# Side-chain replacements in a minibinder against a Eubacterium conserved domain protein

The target was a conserved domain protein from Eubacterium.

Target sequence: MPEQKGVFVTKYELTDEEYAKMWEESKNNLGRIEPDEQLKELGLITEKGEYVRSKSEKIIADTLTKNNINYVYELPLRLKGYGTVKPDFTVLNKRTRQEYVWEHFGMMDDSIYVKNAIKKIEQYGKSGYVQGRNFIATFESKEAPLNTVTINRVIQDFFQ

Starting binder sequence: MSDDSDDDDDDSDDDTEKEFKRELERLAKEDDLNEDTLIKALKKFIKKMQTGISYKSAMKLIQSFFSLLAKLFRGS

Predicted structure:
Amino acid sequence: MPEQKGVFVTKYELTDEEYAKMWEESKNNLGRIEPDEQLKELGLITEKGEYVRSKSEKIIADTLTKNNINYVYELPLRLKGYGTVKPDFTVLNKRTRQEYVWEHFGMMDDSIYVKNAIKKIEQYGKSGYVQGRNFIATFESKEAPLNTVTINRVIQDFFQ
Amino acid sequence: MSDDSDDDDDDSDDDTEKEFKRELERLAKEDDLNEDTLIKALKKFIKKMQTGISYKSAMKLIQSFFSLLAKLFRGS
């Protein structure tokens, strides 16, 4: 089986848009999961038709869509020595063909939540998901809800 | 003020970093470094992050914060 031949042809001959389309289809085929009834009852639906868990997730997703950035919601990811997580988004820079994991931490008022967020970020790092390189974390609290200014800054820094 | 005498043409991200360092120095000087005061400072910083500082600058500062919080959480 000529695996090297497939790698050379596929990666370097596609347009950015063709690559991004195939990338997203491939990721969605790996984990087609029906949303449960609790998730559907929240009624938070992205422009792409995904049921999401929070307003902030919808805002992030729709801002990515508005900027023509491909992503997959809650794609399962195995972290070595920790288990499988579902990051909020796996996001593609179609120009560089790099993937990013984007986690949004929405309850930074709660000290137990903060402790768990710190542990999770450390576990991402141990598996090679490094903040500012291939891992993006955004944060909010009750007095500082997520806004599009923050999201647009991430897009500017990583996806333009 | 003394900050005006510098030839600082950097963006507002550098000013945010200086403000954050001053807040940590103040807490240390007053012997006020504990879980509650660090979480309060983190919430102020998150609010500042929503004002449009670059992600690169924000992550540099919050990484320092998480290191301090992690040390305290292990001691508790």
């Amino acid at each position: 089986m000529p695996e090297q031949k497939g790698v050379f042809v596929t990666k370097y001959e596609l347009t950015d848009e063709e690559y991004a389309k195939m990338w997203e289809e491939s990721k969605n085929n790996l984990g087609r999961i029906e949303p449960d009834e609790q998730l559907k009852e929240l009624g938070l639906i992205t422009e792409k038709g995904e049921y999401v868990r929070s307003k902030s997730e919808k805002i992030i997703a729709d801002t990515l869509t508005k900027n023509n950035i491909n992503y997959v919601y809650e794609l399962p990811l195995r972290l070595k020595g920790y288990g499988t997580v579902k990051p909020d988004f796996t996001v593609l820079n179609k120009r560089t063909r790099q993937e990013y994991v984007w986690e949004h931490f929405g309850m930074m008022d709660d000290s137990i939540y903060v402790k768990n967020a710190i542990k999770k970020i450390e576990q991402y790092g141990k598996s090679g998901y490094v903040q500012g390189r291939n891992f993006i974390a955004t944060f909010e609290s009750k007095e500082a809800p997520l806004n599009t200014v923050t999201i647009n800054r991430v897009i500017q820094d990583f996806f333009q | 003020m003394s900050d005006d005498s510098d030839d600082d043409d950097d963006d507002s991200d550098d000013d945010t970093e200086k403000e954050f360092k001053r807040e940590l120095e103040r807490l240390a000087k007053e012997d006020d470094l504990n879980e509650d005061t660090l979480i309060k400072a983190l919430k102020k910083f998150i609010k500042k992050m929503q004002t449009g500082i670059s992600y690169k600058s924000a992550m540099k500062l919050i990484q320092s914060f998480f290191s301090l919080l992690a040390k305290l959480f292990r001691g508790s």

All structures and binding outcomes here were computed predictions, not laboratory measurements.

## The nonpolar faces of binder helices 3 and 4

Step 1 tested F66L in helix 4; the replacement was predicted to be inconsequential. F66 had rested against target I118, I121 and F139, and leucine kept all but I121. An aromatic ring therefore seemed unnecessary here. The starting design remained the current lead.

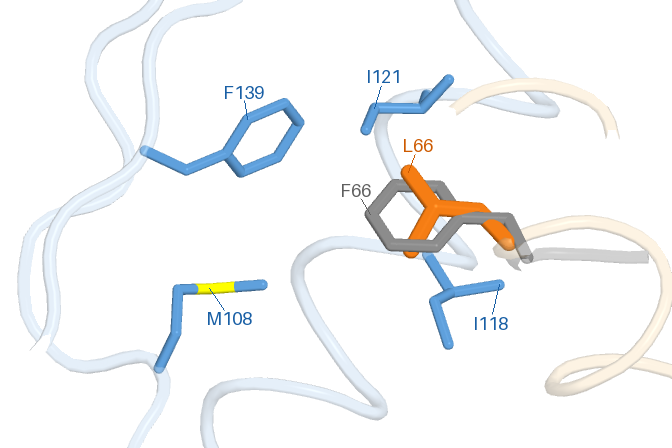
F66L, with the old side chain in gray, the new in orange, and target M108, I118, I121 and F139 in blue. Throughout, dashed lines are the polar contacts of just the one model drawn; the description keeps to bonds found in a majority of the models.

Step 2 made L42Q in helix 3, and predicted target engagement fell sharply. L42 had lain against target M108 and V114, whereas the variant could not be placed reliably on the target. Burying a polar amide among these nonpolar groups was probably costly, and leucine stayed.

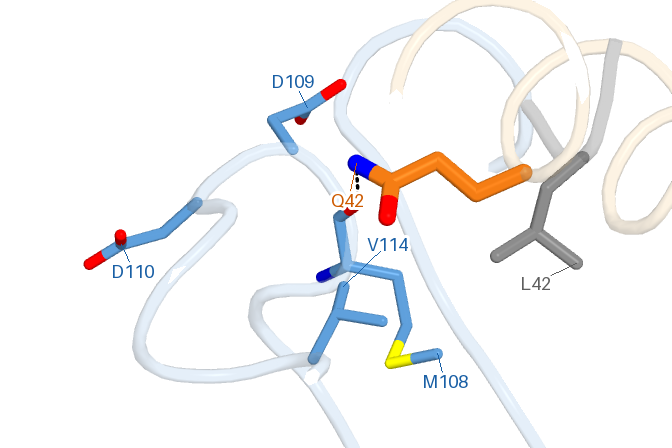
L42Q beside target M108, D109, D110 and V114.

Step 3 combined I46M, K56F and Q63D, a variant expected to bind more weakly than the current lead. I46 in helix 3 had contacted target M108, F139 and E140, while K56 and Q63 in helix 4 only grazed target D157 and Q131, respectively. No dependable complex emerged to explain the loss, and all three replacements were dropped.

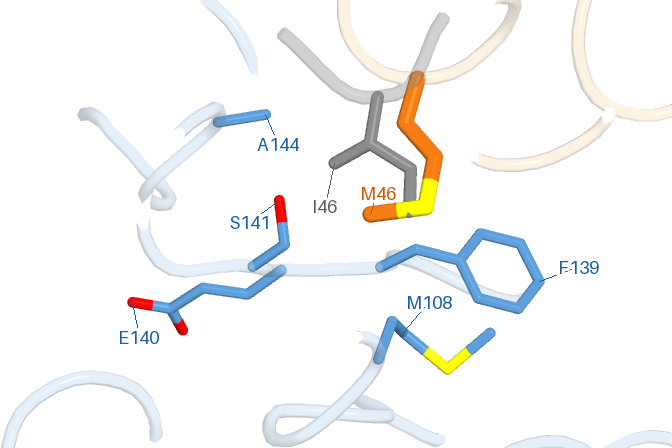
I46M near target M108, F139, E140 and A144.

## Hydrogen bonds to the target backbone

Step 4 assessed Q50H, M59Q and F73A; the predicted verdict was detrimental. Q50 in helix 3 had hydrogen-bonded to the target backbone at F139, A144 and P145. In helix 4, M59 had touched target Q131, and F73 had covered target K115 and I118. The variant's placement was uncertain, and it was discarded. Disrupted hydrogen bonds or lost nonpolar surface could each have contributed.

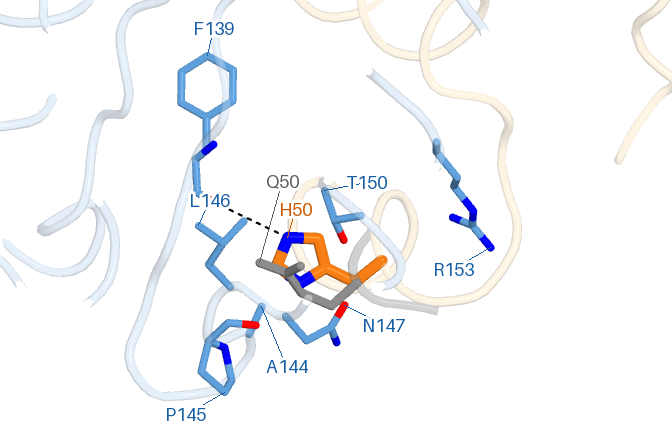
Q50H among target F139, A144, P145, N147 and T150.

Step 5 introduced Y55S, I62L and F73V along helix 4, reducing modelled engagement. Y55 had nestled among target I136, A137, V154 and F158 and hydrogen-bonded to the A137 backbone, while I62 had met target F139. Serine was probably too short to stand in for tyrosine, but without a reliable complex the three effects remained entangled. None was kept.

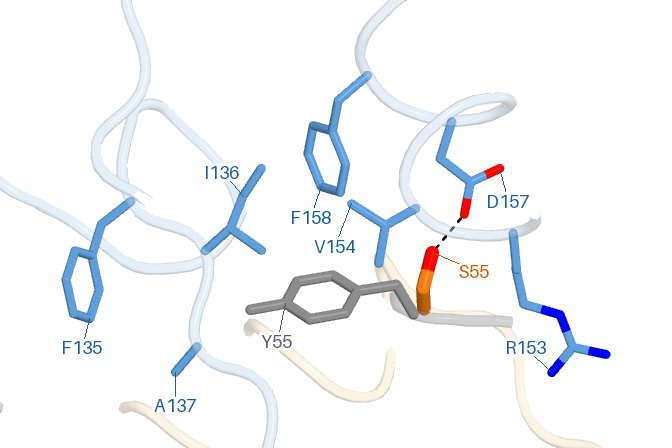
Y55S among target I136, A137, V154, D157 and F158.

Step 6 paired Y55V with F66W, and much weaker binding was expected. The variant found no convincing position on the target and was set aside. Valine lacked the ring and hydroxyl of Y55, and tryptophan may have crowded target I118, I121 and F139.

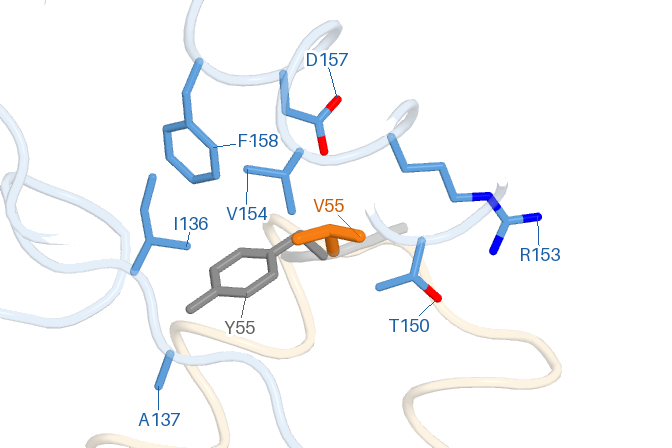
Y55V near target I136, A137, V154 and F158.

## Along the two helices and their connecting loop

Step 7 evaluated I39M, I53Y and F66L; the combination was predicted to be beneficial and became the current lead. In helix 3, I39 had touched only target S111, whereas the longer, flexible methionine also reached target D109 and V114. Nearby, binder E35 gained a hydrogen bond to target S111. Loop residue 53 merely brushed target R153 before and after, and L66 again gave up target I121. Since F66L alone had been neutral, I39M was a plausible contributor, although it was never isolated.

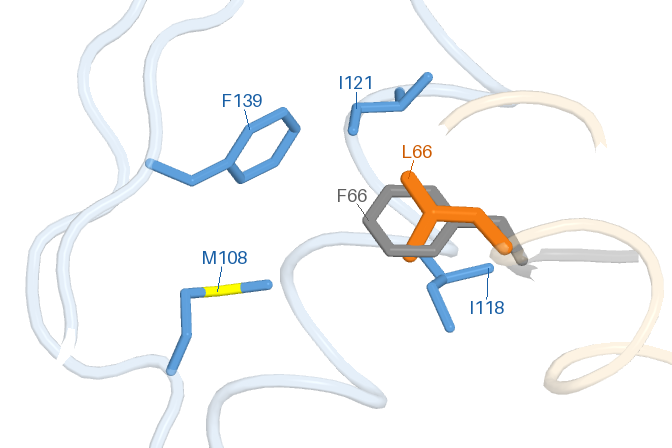
F66L facing target M108, I118, I121 and F139.

Step 8 made E35D, L42V and I62L, and computed engagement declined relative to the new lead. In helix 3, D35 kept the salt bridge to target K115 but lost the hydrogen bond to target S111. V42 added contact with target M108, and L62 with target Q131, yet binder K43 lost its salt bridge to target D109. These conservative replacements may have shifted helix 3 away from its polar partners, and they were not retained.

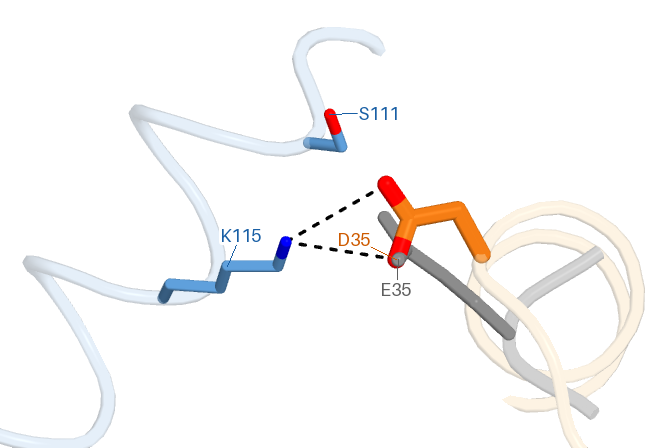
E35D beside target S111 and K115.

Step 9 placed L69M and L72I in helix 4, and the variant was expected to bind more tightly. Residue 69 lay against target I118 as either leucine or methionine, and residue 72 had no lasting target contact in either form. The contacts did not explain the gain. Both replacements joined the current lead.

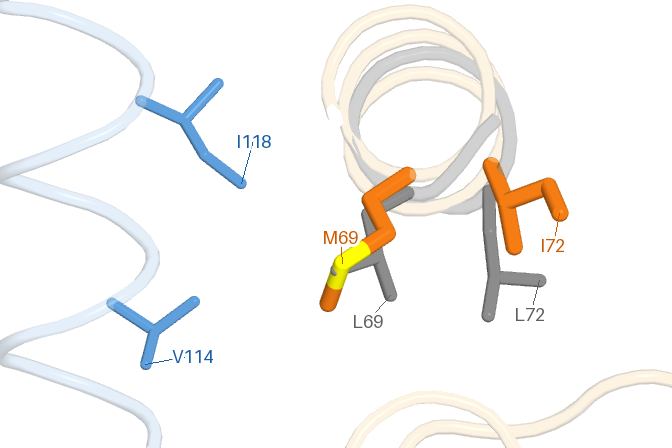
L69M and L72I with target V114 and I118.

## Around binder Q50 and Y55

Step 10 tested Y55F alone; the predicted verdict was detrimental. Phenylalanine still met target T138 and V154 and kept its main-chain hydrogen bond to target D157. However, it exchanged target T150 and R153 for F158 and lost the bond to the target A137 backbone. Because only a hydroxyl had been removed, that bond probably mattered. Tyrosine stayed.

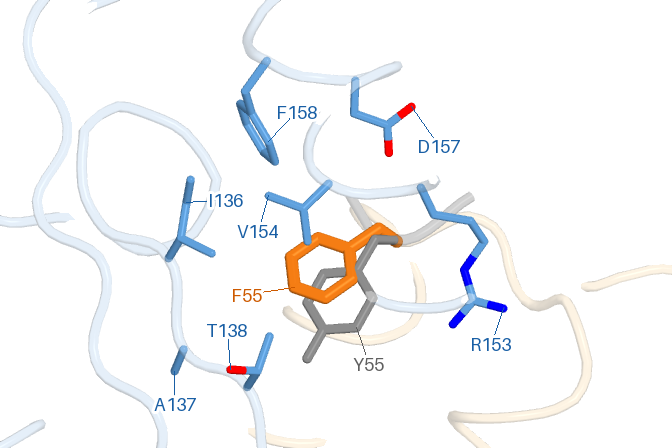
Y55F among target A137, T138, V154, D157 and F158.

Step 11 combined Q50K, Y55K and K56H, greatly reducing predicted engagement. In the current lead, Q50 and Y55 both bonded to the target backbone, and K56 leaned on target D157 and F158. The variant gave no trustworthy complex and was dropped. Lysine could neither accept hydrogen bonds like an amide nor pack like a ring, and target R153 may have repelled the added charges.

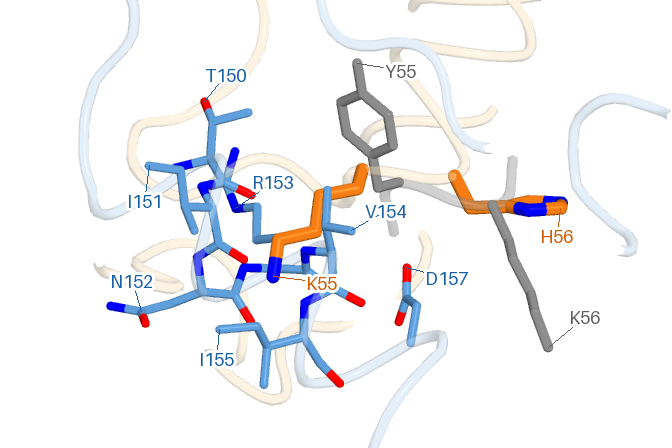
Y55K and K56H, laid onto the earlier design's pose, near target T150, R153, V154 and D157.

Step 12 joined L42I with Q50R, and binding was expected to be far weaker. L42 had rested on target V114, but isoleucine, branched closer to the backbone, only skimmed target M108 and V114. Arginine kept the hydrogen bond to the target backbone at P145 but lost those at F139 and A144. Either change could have been responsible, and neither was kept.

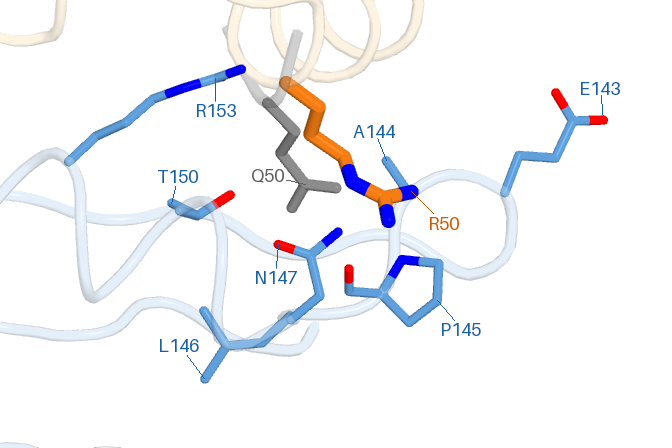
Q50R near target A144, P145, N147 and R153.

## The middle of binder helix 3

Step 13 assessed M39K, K47E and M59A; the set was predicted to be strongly detrimental and was discarded. K39 lost methionine's contacts with target D109, S111 and V114, and E47 no longer reached target A144. In helix 4, A59 kept target Q131 but fell short of I136 and F158. Binder E35 also let go of target S111 and K115, suggesting that this end of helix 3 had loosened.

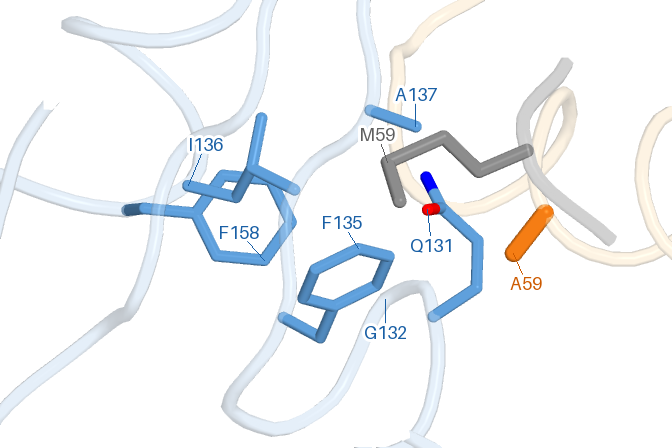
M59A beside target Q131, I136 and F158.

Step 14 made K43N and I46M, which lowered modelled engagement and left the current lead unchanged. N43 traded lysine's salt bridge with target D109 for hydrogen bonds to target S141 and E143. M46 kept isoleucine's partners and added target A144, while binder M49 and Q50 lost touch with target F139. The new contacts apparently did not compensate, though the two replacements could not be judged separately.

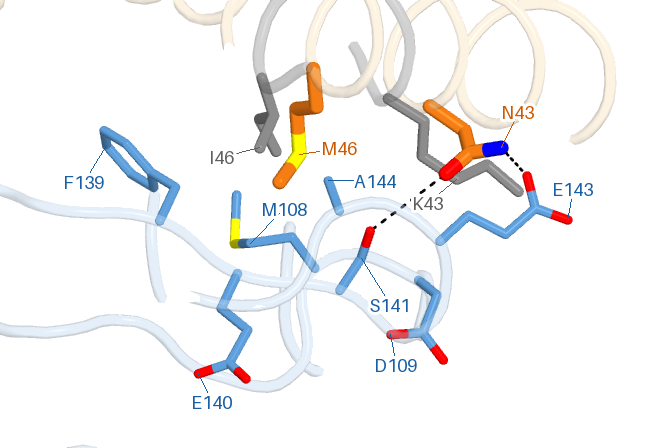
K43N and I46M among target M108, D109, F139, S141 and E143.

## The binder loop and its flanking helices

Step 15 put G52M in the loop, and tighter binding was expected. Like glycine, methionine hydrogen-bonded to target R153 through its main chain. Binder K47 lost contact with target A144, and binder Q50 lost its bond to target F139, so the contacts offered no explanation. Replacing a flexible glycine may have steadied the loop. This variant became the current lead.

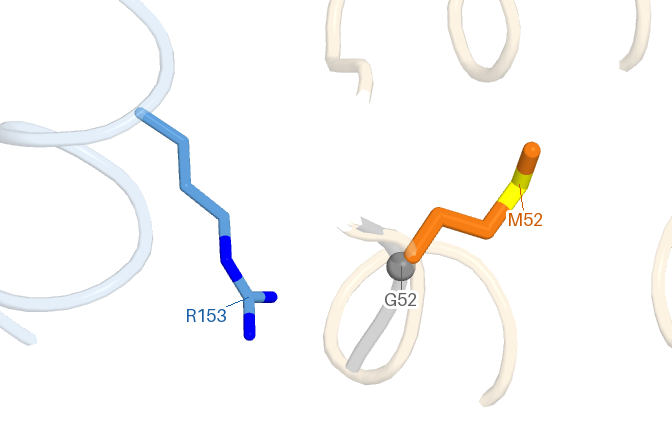
G52M beside target R153.

Step 16 evaluated I46L and F73K; the predicted verdict was detrimental, and both were dropped. L46 still met target M108 and F139, although binder M49 lost target F139 and binder Q50 lost its bond to target A144. K73 gave up target I118 and brought a positive charge close to target K115. Both repulsion and altered packing were plausible causes.

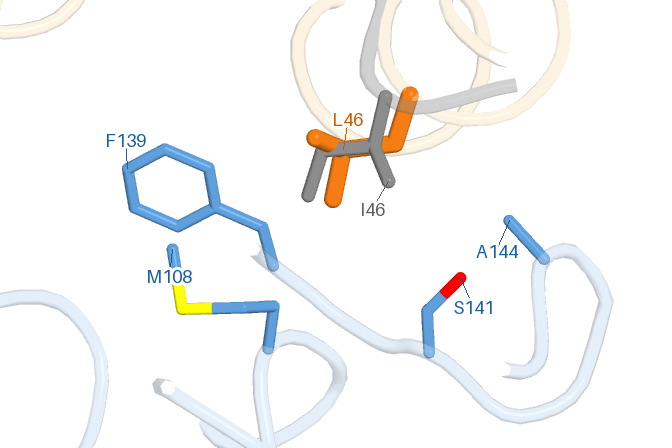
I46L near target M108, F139, S141 and A144.

Step 17 introduced M59W, and computed engagement was reduced. Tryptophan retained methionine's contacts with target I136 and F158, added target Q131 and A137, and hydrogen-bonded to the A137 backbone. These gains did not explain the decline, though the rigid ring may have fitted awkwardly near binder Y55, which used the same backbone partner. Methionine stayed.

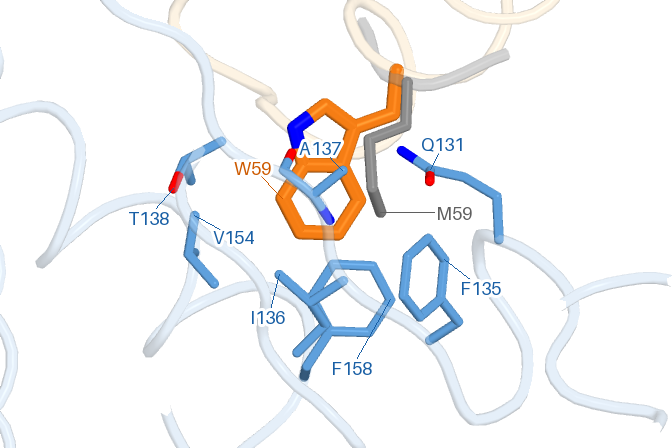
M59W among target Q131, I136, A137 and F158.

Step 18 made F73L, a variant expected to bind about as tightly as the current lead. Leucine kept target K115 and lost target I118, while binder M69 gained contact with target V114. A smaller nonpolar side chain thus seemed adequate, but it offered no clear advantage and F73 remained.

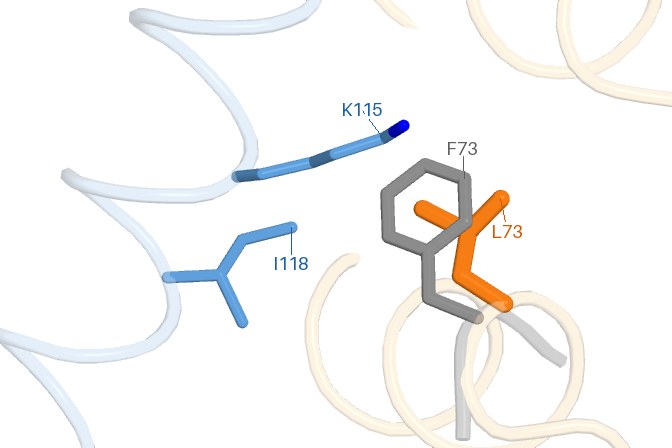
F73L beside target K115 and I118.

## The whole interface

The best design overall came from step 15 and carried I39M, G52M, I53Y, F66L, L69M and L72I. It was predicted to bind far better than the start, with a confidently modelled interface.

Final binder sequence: MSDDSDDDDDDSDDDTEKEFKRELERLAKEDDLNEDTLMKALKKFIKKMQTMYSYKSAMKLIQSFLSLMAKIFRGS

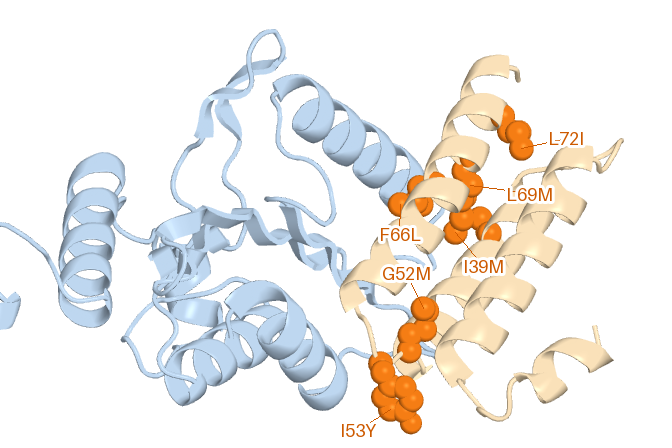
The final complex, with the target in pale blue, the binder in pale orange, and side chains that differ from the start as orange spheres.

The predictions favored a nonpolar face spread over two binder helices. On helix 3, M39, L42, I46 and M49 covered target M108, V114 and F139. On helix 4, M59 met target I136 and F158, while I62, L66, M69 and F73 ran across target F139 and I118. Leucine or phenylalanine served at binder positions 66 and 73, and methionine was preferred to glycine at loop position 52.

Specific polar groups accompanied this face. The clearest case was binder Y55, whose hydroxyl reached the target A137 backbone. The predictions also favored keeping binder Q50 against the target backbone, E35 paired with target K115, and K43 paired with target D109, although those positions changed only in combinations.

Single replacements argued against glutamine at binder position 42, loss of the hydroxyl at 55, and tryptophan at 59. Combined replacements suggested, less firmly, avoiding positive charges at 39, 50, 55 and 73 and small side chains at 55 and 59. Extra contacts alone did not ensure better predicted binding; the favored designs combined well-fitting nonpolar side chains with these hydrogen bonds and salt bridges.